# Shaping a minibinder against a C-lysozyme inhibitor

Our target was a C-lysozyme inhibitor from Alphaproteobacteria. The site lay along a helical stretch of the protein, bordered by strands and loops, and offered a mixture of aromatic, aliphatic and polar side chains.

The target sequence: MRLASLALVLMTAAANAQDAPRTLSTYLAEPEWAARFDRLFADMSKPDWLARATEGEQVDVTLDGKPFSVLFACKQHDCGAHQMAVLFDNDTMYALQLETDYNSPHEALTWLNIGGGPESIDGKTILYAAMTGSLFNHPDMFDFPAE

The starting minibinder, 67 residues long: MTEYELIRREVIEEIKEVVKEYKGEDPDKIRREILRKFLSETDDRRMLQAAFEIVFDEELFERILKA

The predicted pose of the binder on its target:
Amino acid sequence: MRLASLALVLMTAAANAQDAPRTLSTYLAEPEWAARFDRLFADMSKPDWLARATEGEQVDVTLDGKPFSVLFACKQHDCGAHQMAVLFDNDTMYALQLETDYNSPHEALTWLNIGGGPESIDGKTILYAAMTGSLFNHPDMFDFPAE
Amino acid sequence: MTEYELIRREVIEEIKEVVKEYKGEDPDKIRREILRKFLSETDDRRMLQAAFEIVFDEELFERILKA
């Protein structure tokens, strides 16, 4: 709780987040970025836990030889069961959502705006690595050149 | 043997094939090629979980690289 509260306070301290931690909440406070994020969900609802999420700081990667950024958030007090990773640059935004129902044996991964094409596999690798923690523990592995 | 243990054994065998194909390459490049292969071939979370666990288990992965 206190770490998430401190992160939230930091995010609300700046109108421009250049000197503050860059997190999903920081980006969602910007209307144009938030509109891009909303479009990922189409007719689905965004998870309500995003409002009080535990968040990681932005990590930069290379996808198709271009700079991309990754954001991670999870449900406060239930991080393993409810997760969101976002992979984006100025023109492109992908996401992966994990929802686990402990009353059911099924886990649900939802790939948002990213499909099965060859260039999409590297993006999926980055998104899944953000959820496992591998992205943050092994950042040099996730630099994917242009093909 | 549990179903996951069987899946994990199958995943190890597939990893060994990639390791053989990229023998002598930097271990991080080999890890990346393994993860890329599994994400291109399956959406099965148990297979993906096994692949990520094995490539980032440094002692196990080093043994696989040496074999």

Nothing here was measured; every structure and outcome was computed. A script chose the swaps and made each in the best design so far, which I'll call the parent sequence. At the outset, the binder met the target with its second and third helices.

## L39Q

L39Q, when placed in the starting sequence, shifted predicted binding unfavorably. The binder's Leu39, in helix 2, had rested against target Thr125. With glutamine there, no reliable binding pose emerged, so we can only infer that a polar amide was a poor substitute for a hydrophobic side chain. Leucine stayed.

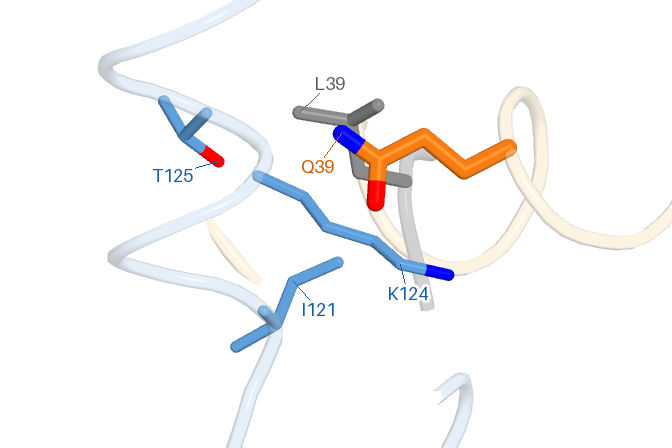
L39Q near target Ile121, Lys124 and Thr125, with the old side chain in gray, the new one in orange and target residues in blue. Here and below, any dashes link polar atoms that lie close in one sampled model; a bond that most other predictions lack is treated as absent in the text.

## Q49D

Versus the parent sequence, Q49D was predicted to bind far better. In helix 3, the binder's Gln49 had only grazed target Tyr128, whereas Asp49 formed a hydrogen bond to it. A carboxylate is a good partner for a tyrosine hydroxyl, and the shorter side chain probably put it at a suitable distance.

Contacts also appeared along helix 2, where binder Leu35 met target Phe142 and binder Leu39 met target Lys124. This candidate became the parent sequence.

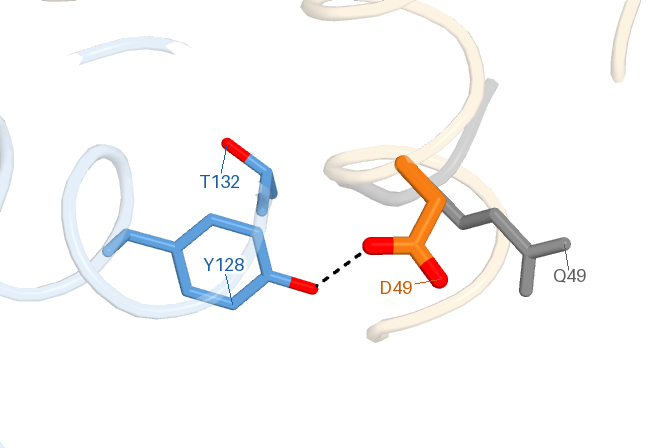
Q49D beside target Tyr128 and Thr132.

## L39Q alongside Asp49

Against the target, the L39Q form was predicted to perform far worse than the new parent sequence. Binder Leu39 now lay against target Trp111, Lys124 and Thr125. Glutamine still reached the lysine and threonine but lost the tryptophan, which suggested that nonpolar contact with the indole ring mattered. The swap was dropped.

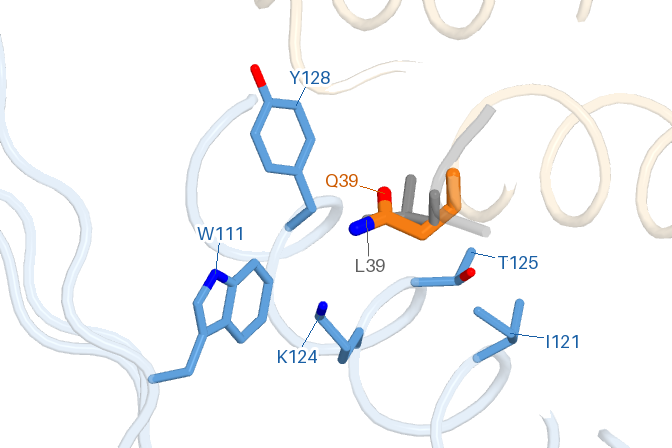
L39Q among target Trp111, Lys124, Thr125 and Tyr128.

## D49A

Carrying D49A, the binder was expected to bind far worse than the parent sequence. Alanine's methyl group could not supply the hydrogen bond from binder Asp49 to target Tyr128. That loss was a plausible cause, although the modelled complex was too uncertain to read contacts from. Aspartate stayed.

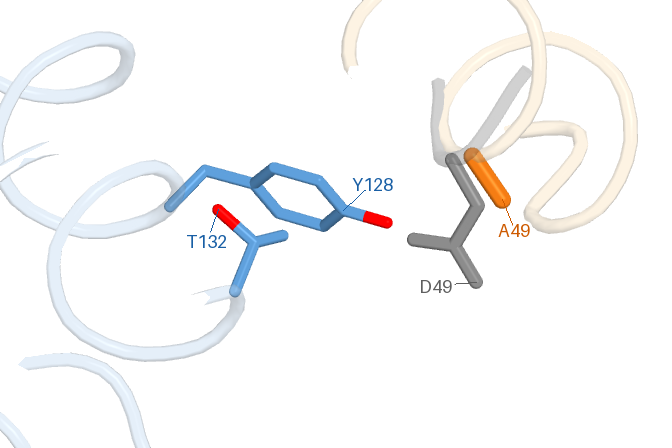
D49A with target Tyr128 and Thr132.

## R45Y

Placed in the parent sequence, R45Y shifted predicted binding sharply for the worse. The binder's Arg45, in helix 3, had leaned on the target's strand residues Leu98 and Glu107, forming a salt bridge with the glutamate. Tyrosine touched the same residues without the charge pairing.

Farther away, binder Leu35 lost target Phe142, and binder Phe52 lost target Ser134. Perhaps the rigid ring disturbed how the helices sat. This candidate was set aside.

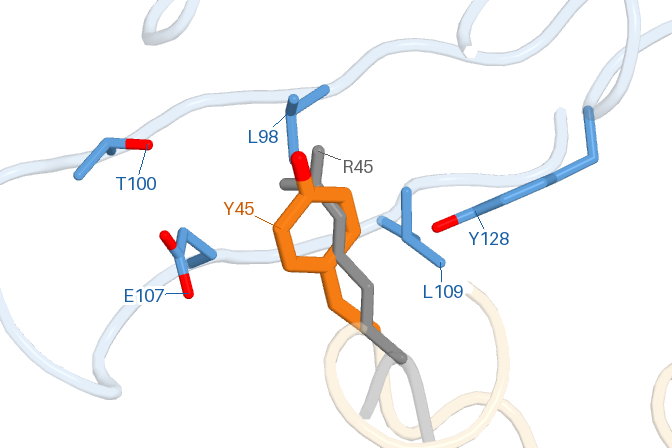
R45Y facing target Leu98, Glu107 and Leu109.

## D49E

Compared with the parent sequence, D49E was computed to bind far worse. The charge was unchanged and the side chain just one methylene longer. Yet binder Glu49 lost the hydrogen bond to target Tyr128 and came close to the negative charge of target Glu107.

A new contact between binder Leu35 and target Thr125 did not compensate. Reach apparently mattered at this position, and Asp49 was retained.

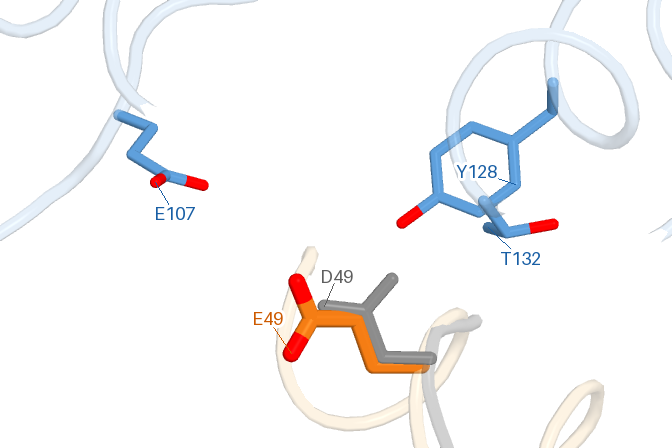
D49E near target Glu107, Tyr128 and Thr132.

## R45V

Against the target, the R45V form performed far better than the parent sequence in the predictions. Binder Val45 gave up the salt bridge, but stayed in contact with target Leu98 and Glu107 and added target Leu109.

Think back to tyrosine, which lost the same salt bridge with the opposite outcome. Removing the charge could not by itself explain both results. More likely, a compact, branched hydrophobic side chain fitted these target leucines better than either a long chain or a ring. R45V joined Q49D in the parent sequence.

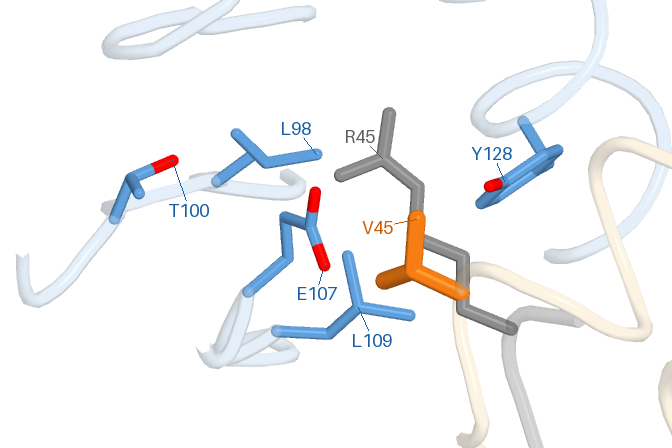
R45V facing target Leu98, Glu107 and Leu109.

## L39Q alongside Val45 and Asp49

Carrying L39Q, the binder was predicted to bind far worse than this updated parent sequence. Binder Leu39 had touched target Trp111 and Lys124; glutamine touched target Lys124 and Thr125, so once again the tryptophan contact disappeared.

Binder Asp43 gained a salt bridge to target Lys124, while binder Asp49 came near the like-charged target Glu107. The recurring loss at the tryptophan seemed the simplest explanation, and leucine remained.

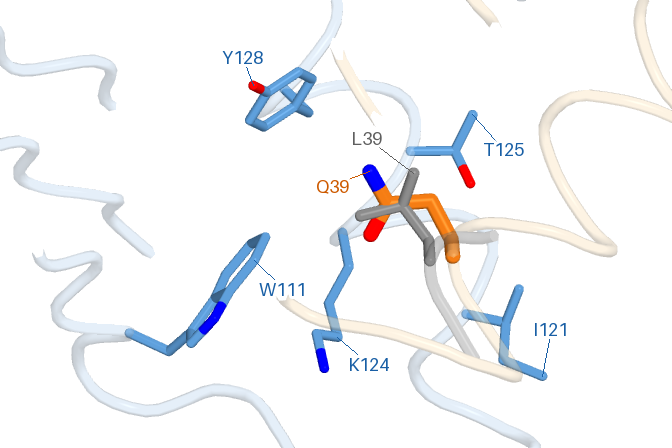
L39Q with target Trp111, Ile121, Lys124 and Thr125.

## S40F

S40F, introduced into the parent sequence, moved modelled binding in an unfavorable direction. The binder's Ser40, in helix 2, had sat against target Ile121. Phenylalanine kept that contact and extended to target Pro118. The contacts alone did not explain the decline, and the swap was not kept.

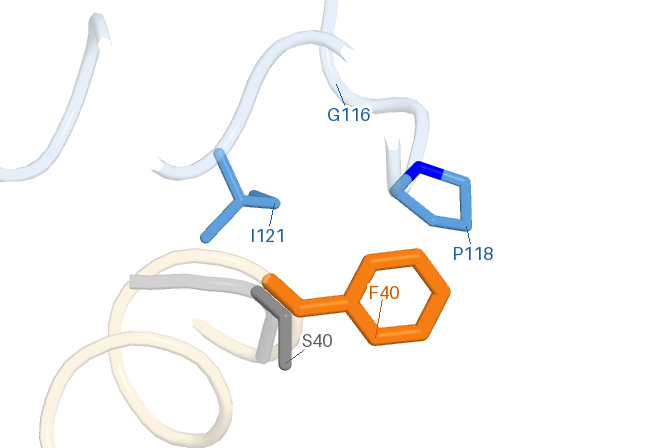
S40F near target Gly116, Pro118 and Ile121.

## D49V

Versus the parent sequence, D49V was expected to bind far worse. This candidate could not be placed on the target with any certainty. Valine had suited binder position 45, about one helical turn away, but here it had no way to replace the hydrogen bond to target Tyr128. Like alanine and glutamate, it pointed to a need for a short hydrogen-bond acceptor, and Asp49 stayed.

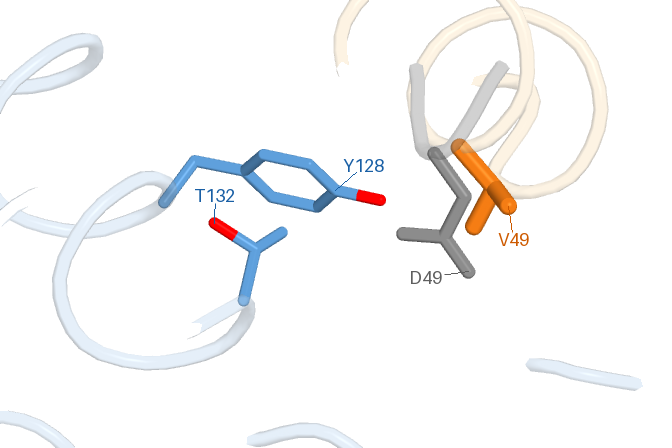
D49V beside target Tyr128 and Thr132.

## L39F

The L39F form was predicted to perform far worse against the target than the parent sequence. Phenylalanine preserved the contacts of binder Leu39 with target Trp111 and Lys124, and also reached target Thr125 and Tyr128. Elsewhere, binder Leu35 gained target Thr125, while binder Arg32 lost target Met141.

So being hydrophobic was not enough. One reading is that the ring was too bulky for a space that suited leucine. The parent sequence was unchanged.

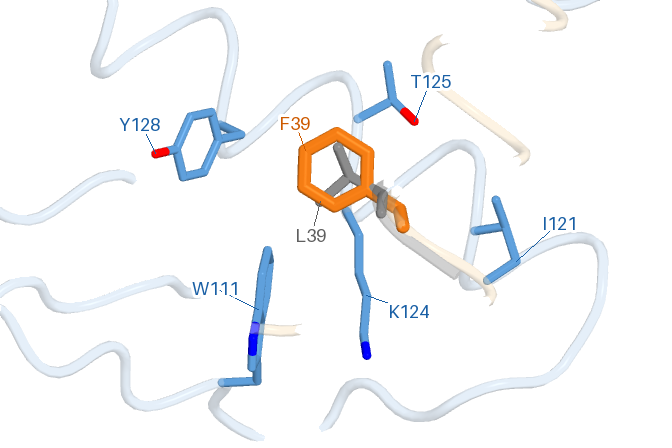
L39F among target Trp111, Lys124, Thr125 and Tyr128.

## R36T

With R36T, the binder was computed to bind much like the parent sequence. The binder's Arg36, in helix 2, had touched target Ile121 and formed a salt bridge with target Asp122. Threonine kept the isoleucine contact, lost the bridge, and picked up target Thr125 and Phe144. Either the new packing offset the loss, or the bridge had contributed little. Arginine was carried forward.

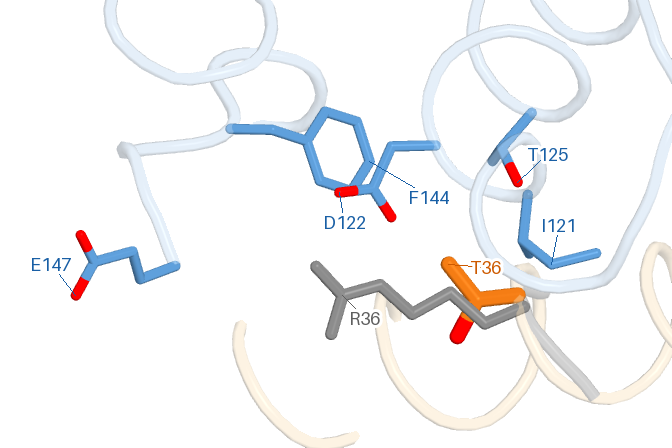
R36T with target Ile121, Asp122, Thr125 and Phe144.

## D43Y

D43Y, when placed in the parent sequence, caused a large unfavorable shift in predicted binding. The binder's Asp43, in the loop between helices 2 and 3, had hydrogen-bonded to target Trp111, presumably through the indole NH. Tyrosine found no consistent partner, and the binder changed position on the target.

Binder Asp28 and Arg32 lost target Met141, and the arginine also left target Phe144, forming salt bridges with target Asp122 and Glu147 instead. Binder Leu39 picked up target Ile121. This candidate was discarded.

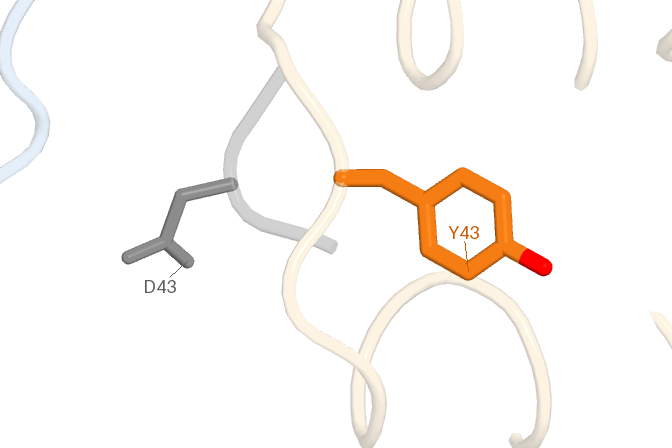
D43Y with the old binder laid onto the new pose and no target residue close enough to be drawn.

## D43L

Relative to the parent sequence, D43L was predicted to bind far worse. Leucine resembles aspartate in shape, but its side chain could not hydrogen-bond to target Trp111, and it made no lasting target contact.

Binder Asp28 again lost target Met141, and binder Arg32 made the same trade of packing for salt bridges. Binder Arg36 gained a hydrogen bond to the backbone of target Pro118. The missing bond to the tryptophan looked a likelier cause than bulk, and aspartate stayed.

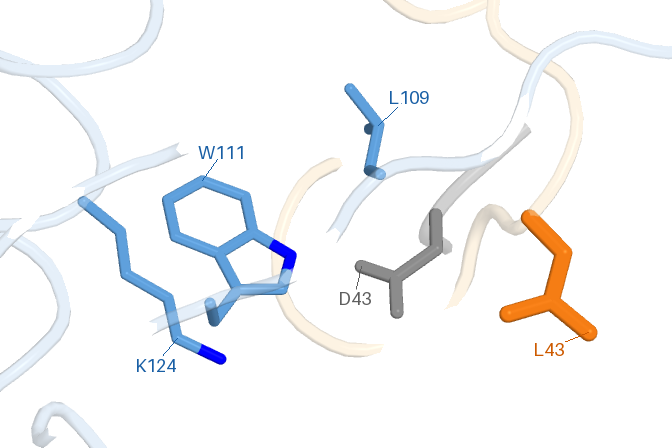
D43L near target Leu109, Trp111 and Lys124.

## D28N

Against the target, the D28N form performed on a par with the parent sequence in the calculations. The binder's Asp28, in helix 2, had rested on target Met141, and the similarly sized asparagine did the same. That contact apparently had no need of a negative charge. The swap was not adopted.

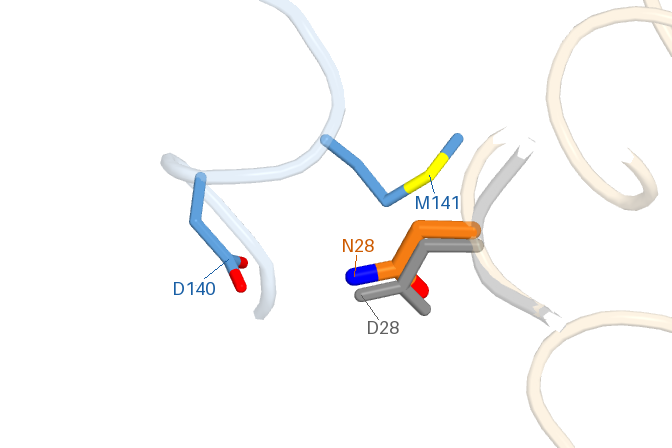
D28N beside target Asp140 and Met141.

## D43I

Carrying D43I, the binder was expected to bind far worse than the parent sequence. The hydrogen bond to target Trp111 vanished, and isoleucine did not settle against the target. Binder Asp28 and Arg32 lost target Met141, with the arginine again pairing with target Asp122 and Glu147. Binder Arg36 exchanged its bridge to target Asp122 for a hydrogen bond to the backbone of target Pro118.

Every replacement of binder Asp43 had rearranged contacts along helix 2, suggesting that this loop residue helped to position the binder. It was kept.

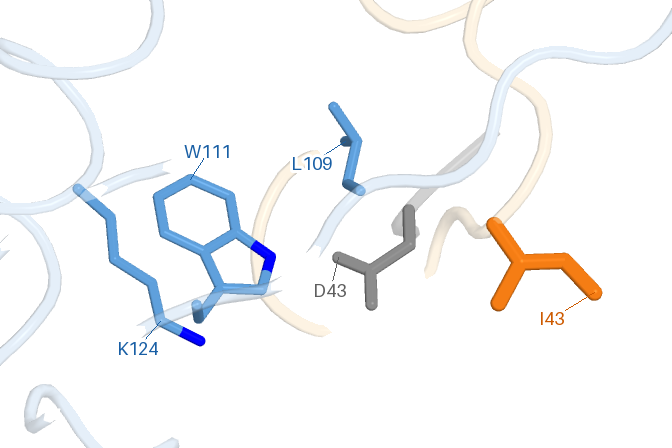
D43I near target Leu109, Trp111 and Lys124.

## R32I

R32I, when placed in the parent sequence, shifted predicted binding favorably. The binder's Arg32, in helix 2, had lain against the target's loop residues Met141 and Phe144. Isoleucine held on to those and added target Phe142, although binder Leu39 lost touch with target Lys124. A patch of methionine and phenylalanines probably suited a nonpolar side chain better than a charged one. This swap was carried forward.

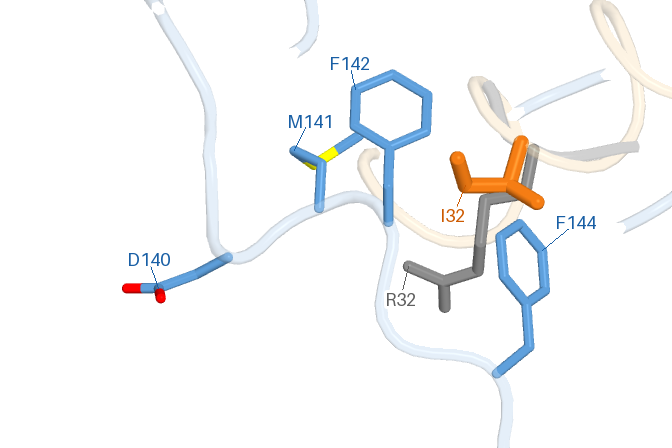
R32I against target Met141, Phe142 and Phe144.

## R32I/R45V/Q49D

The best design overall carried R32I/R45V/Q49D. It was predicted to bind far better than the starting design, and its interface was modelled with confidence.

Its sequence: MTEYELIRREVIEEIKEVVKEYKGEDPDKIRIEILRKFLSETDDVRMLDAAFEIVFDEELFERILKA

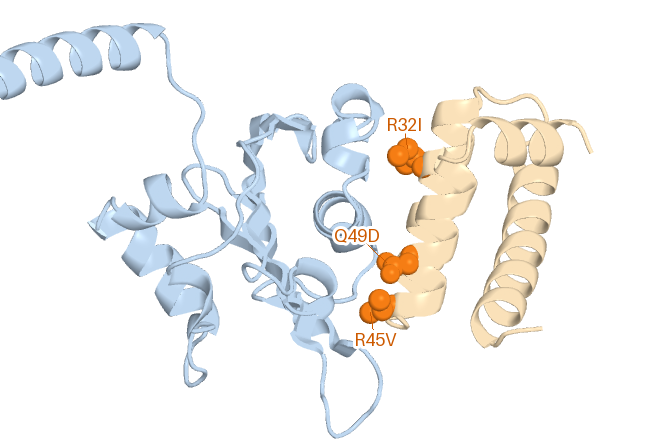
The whole final complex, with the target in pale blue, the binder in pale orange and the side chains that differ from the start as orange spheres.

## What this target wanted from a binder

The predictions favored short, well-placed hydrogen-bond acceptors: binder Asp49 for target Tyr128, and binder Asp43 for target Trp111. Around them, they favored aliphatic side chains of modest size. These were binder Val45 against target Leu98 and Leu109, binder Leu39 against target Trp111, and binder Ile32 against target Met141, Phe142 and Phe144.

The binder's Phe52 and Phe56 also covered part of the site, including target Tyr128, Ser134 and His138, but neither was varied, so their importance went untested. Binder positions 28 and 36 tolerated asparagine and threonine, respectively.

The predictions disfavored aromatic rings at binder positions 39, 40, 43 and 45, glutamine at 39, nonpolar replacements at 43 and 49, and a longer acid at 49 that approached target Glu107. Extra contacts and new salt bridges were no guarantee of better predicted binding. The favored side chains were those whose length, shape and polarity appeared to match the patch in front of them.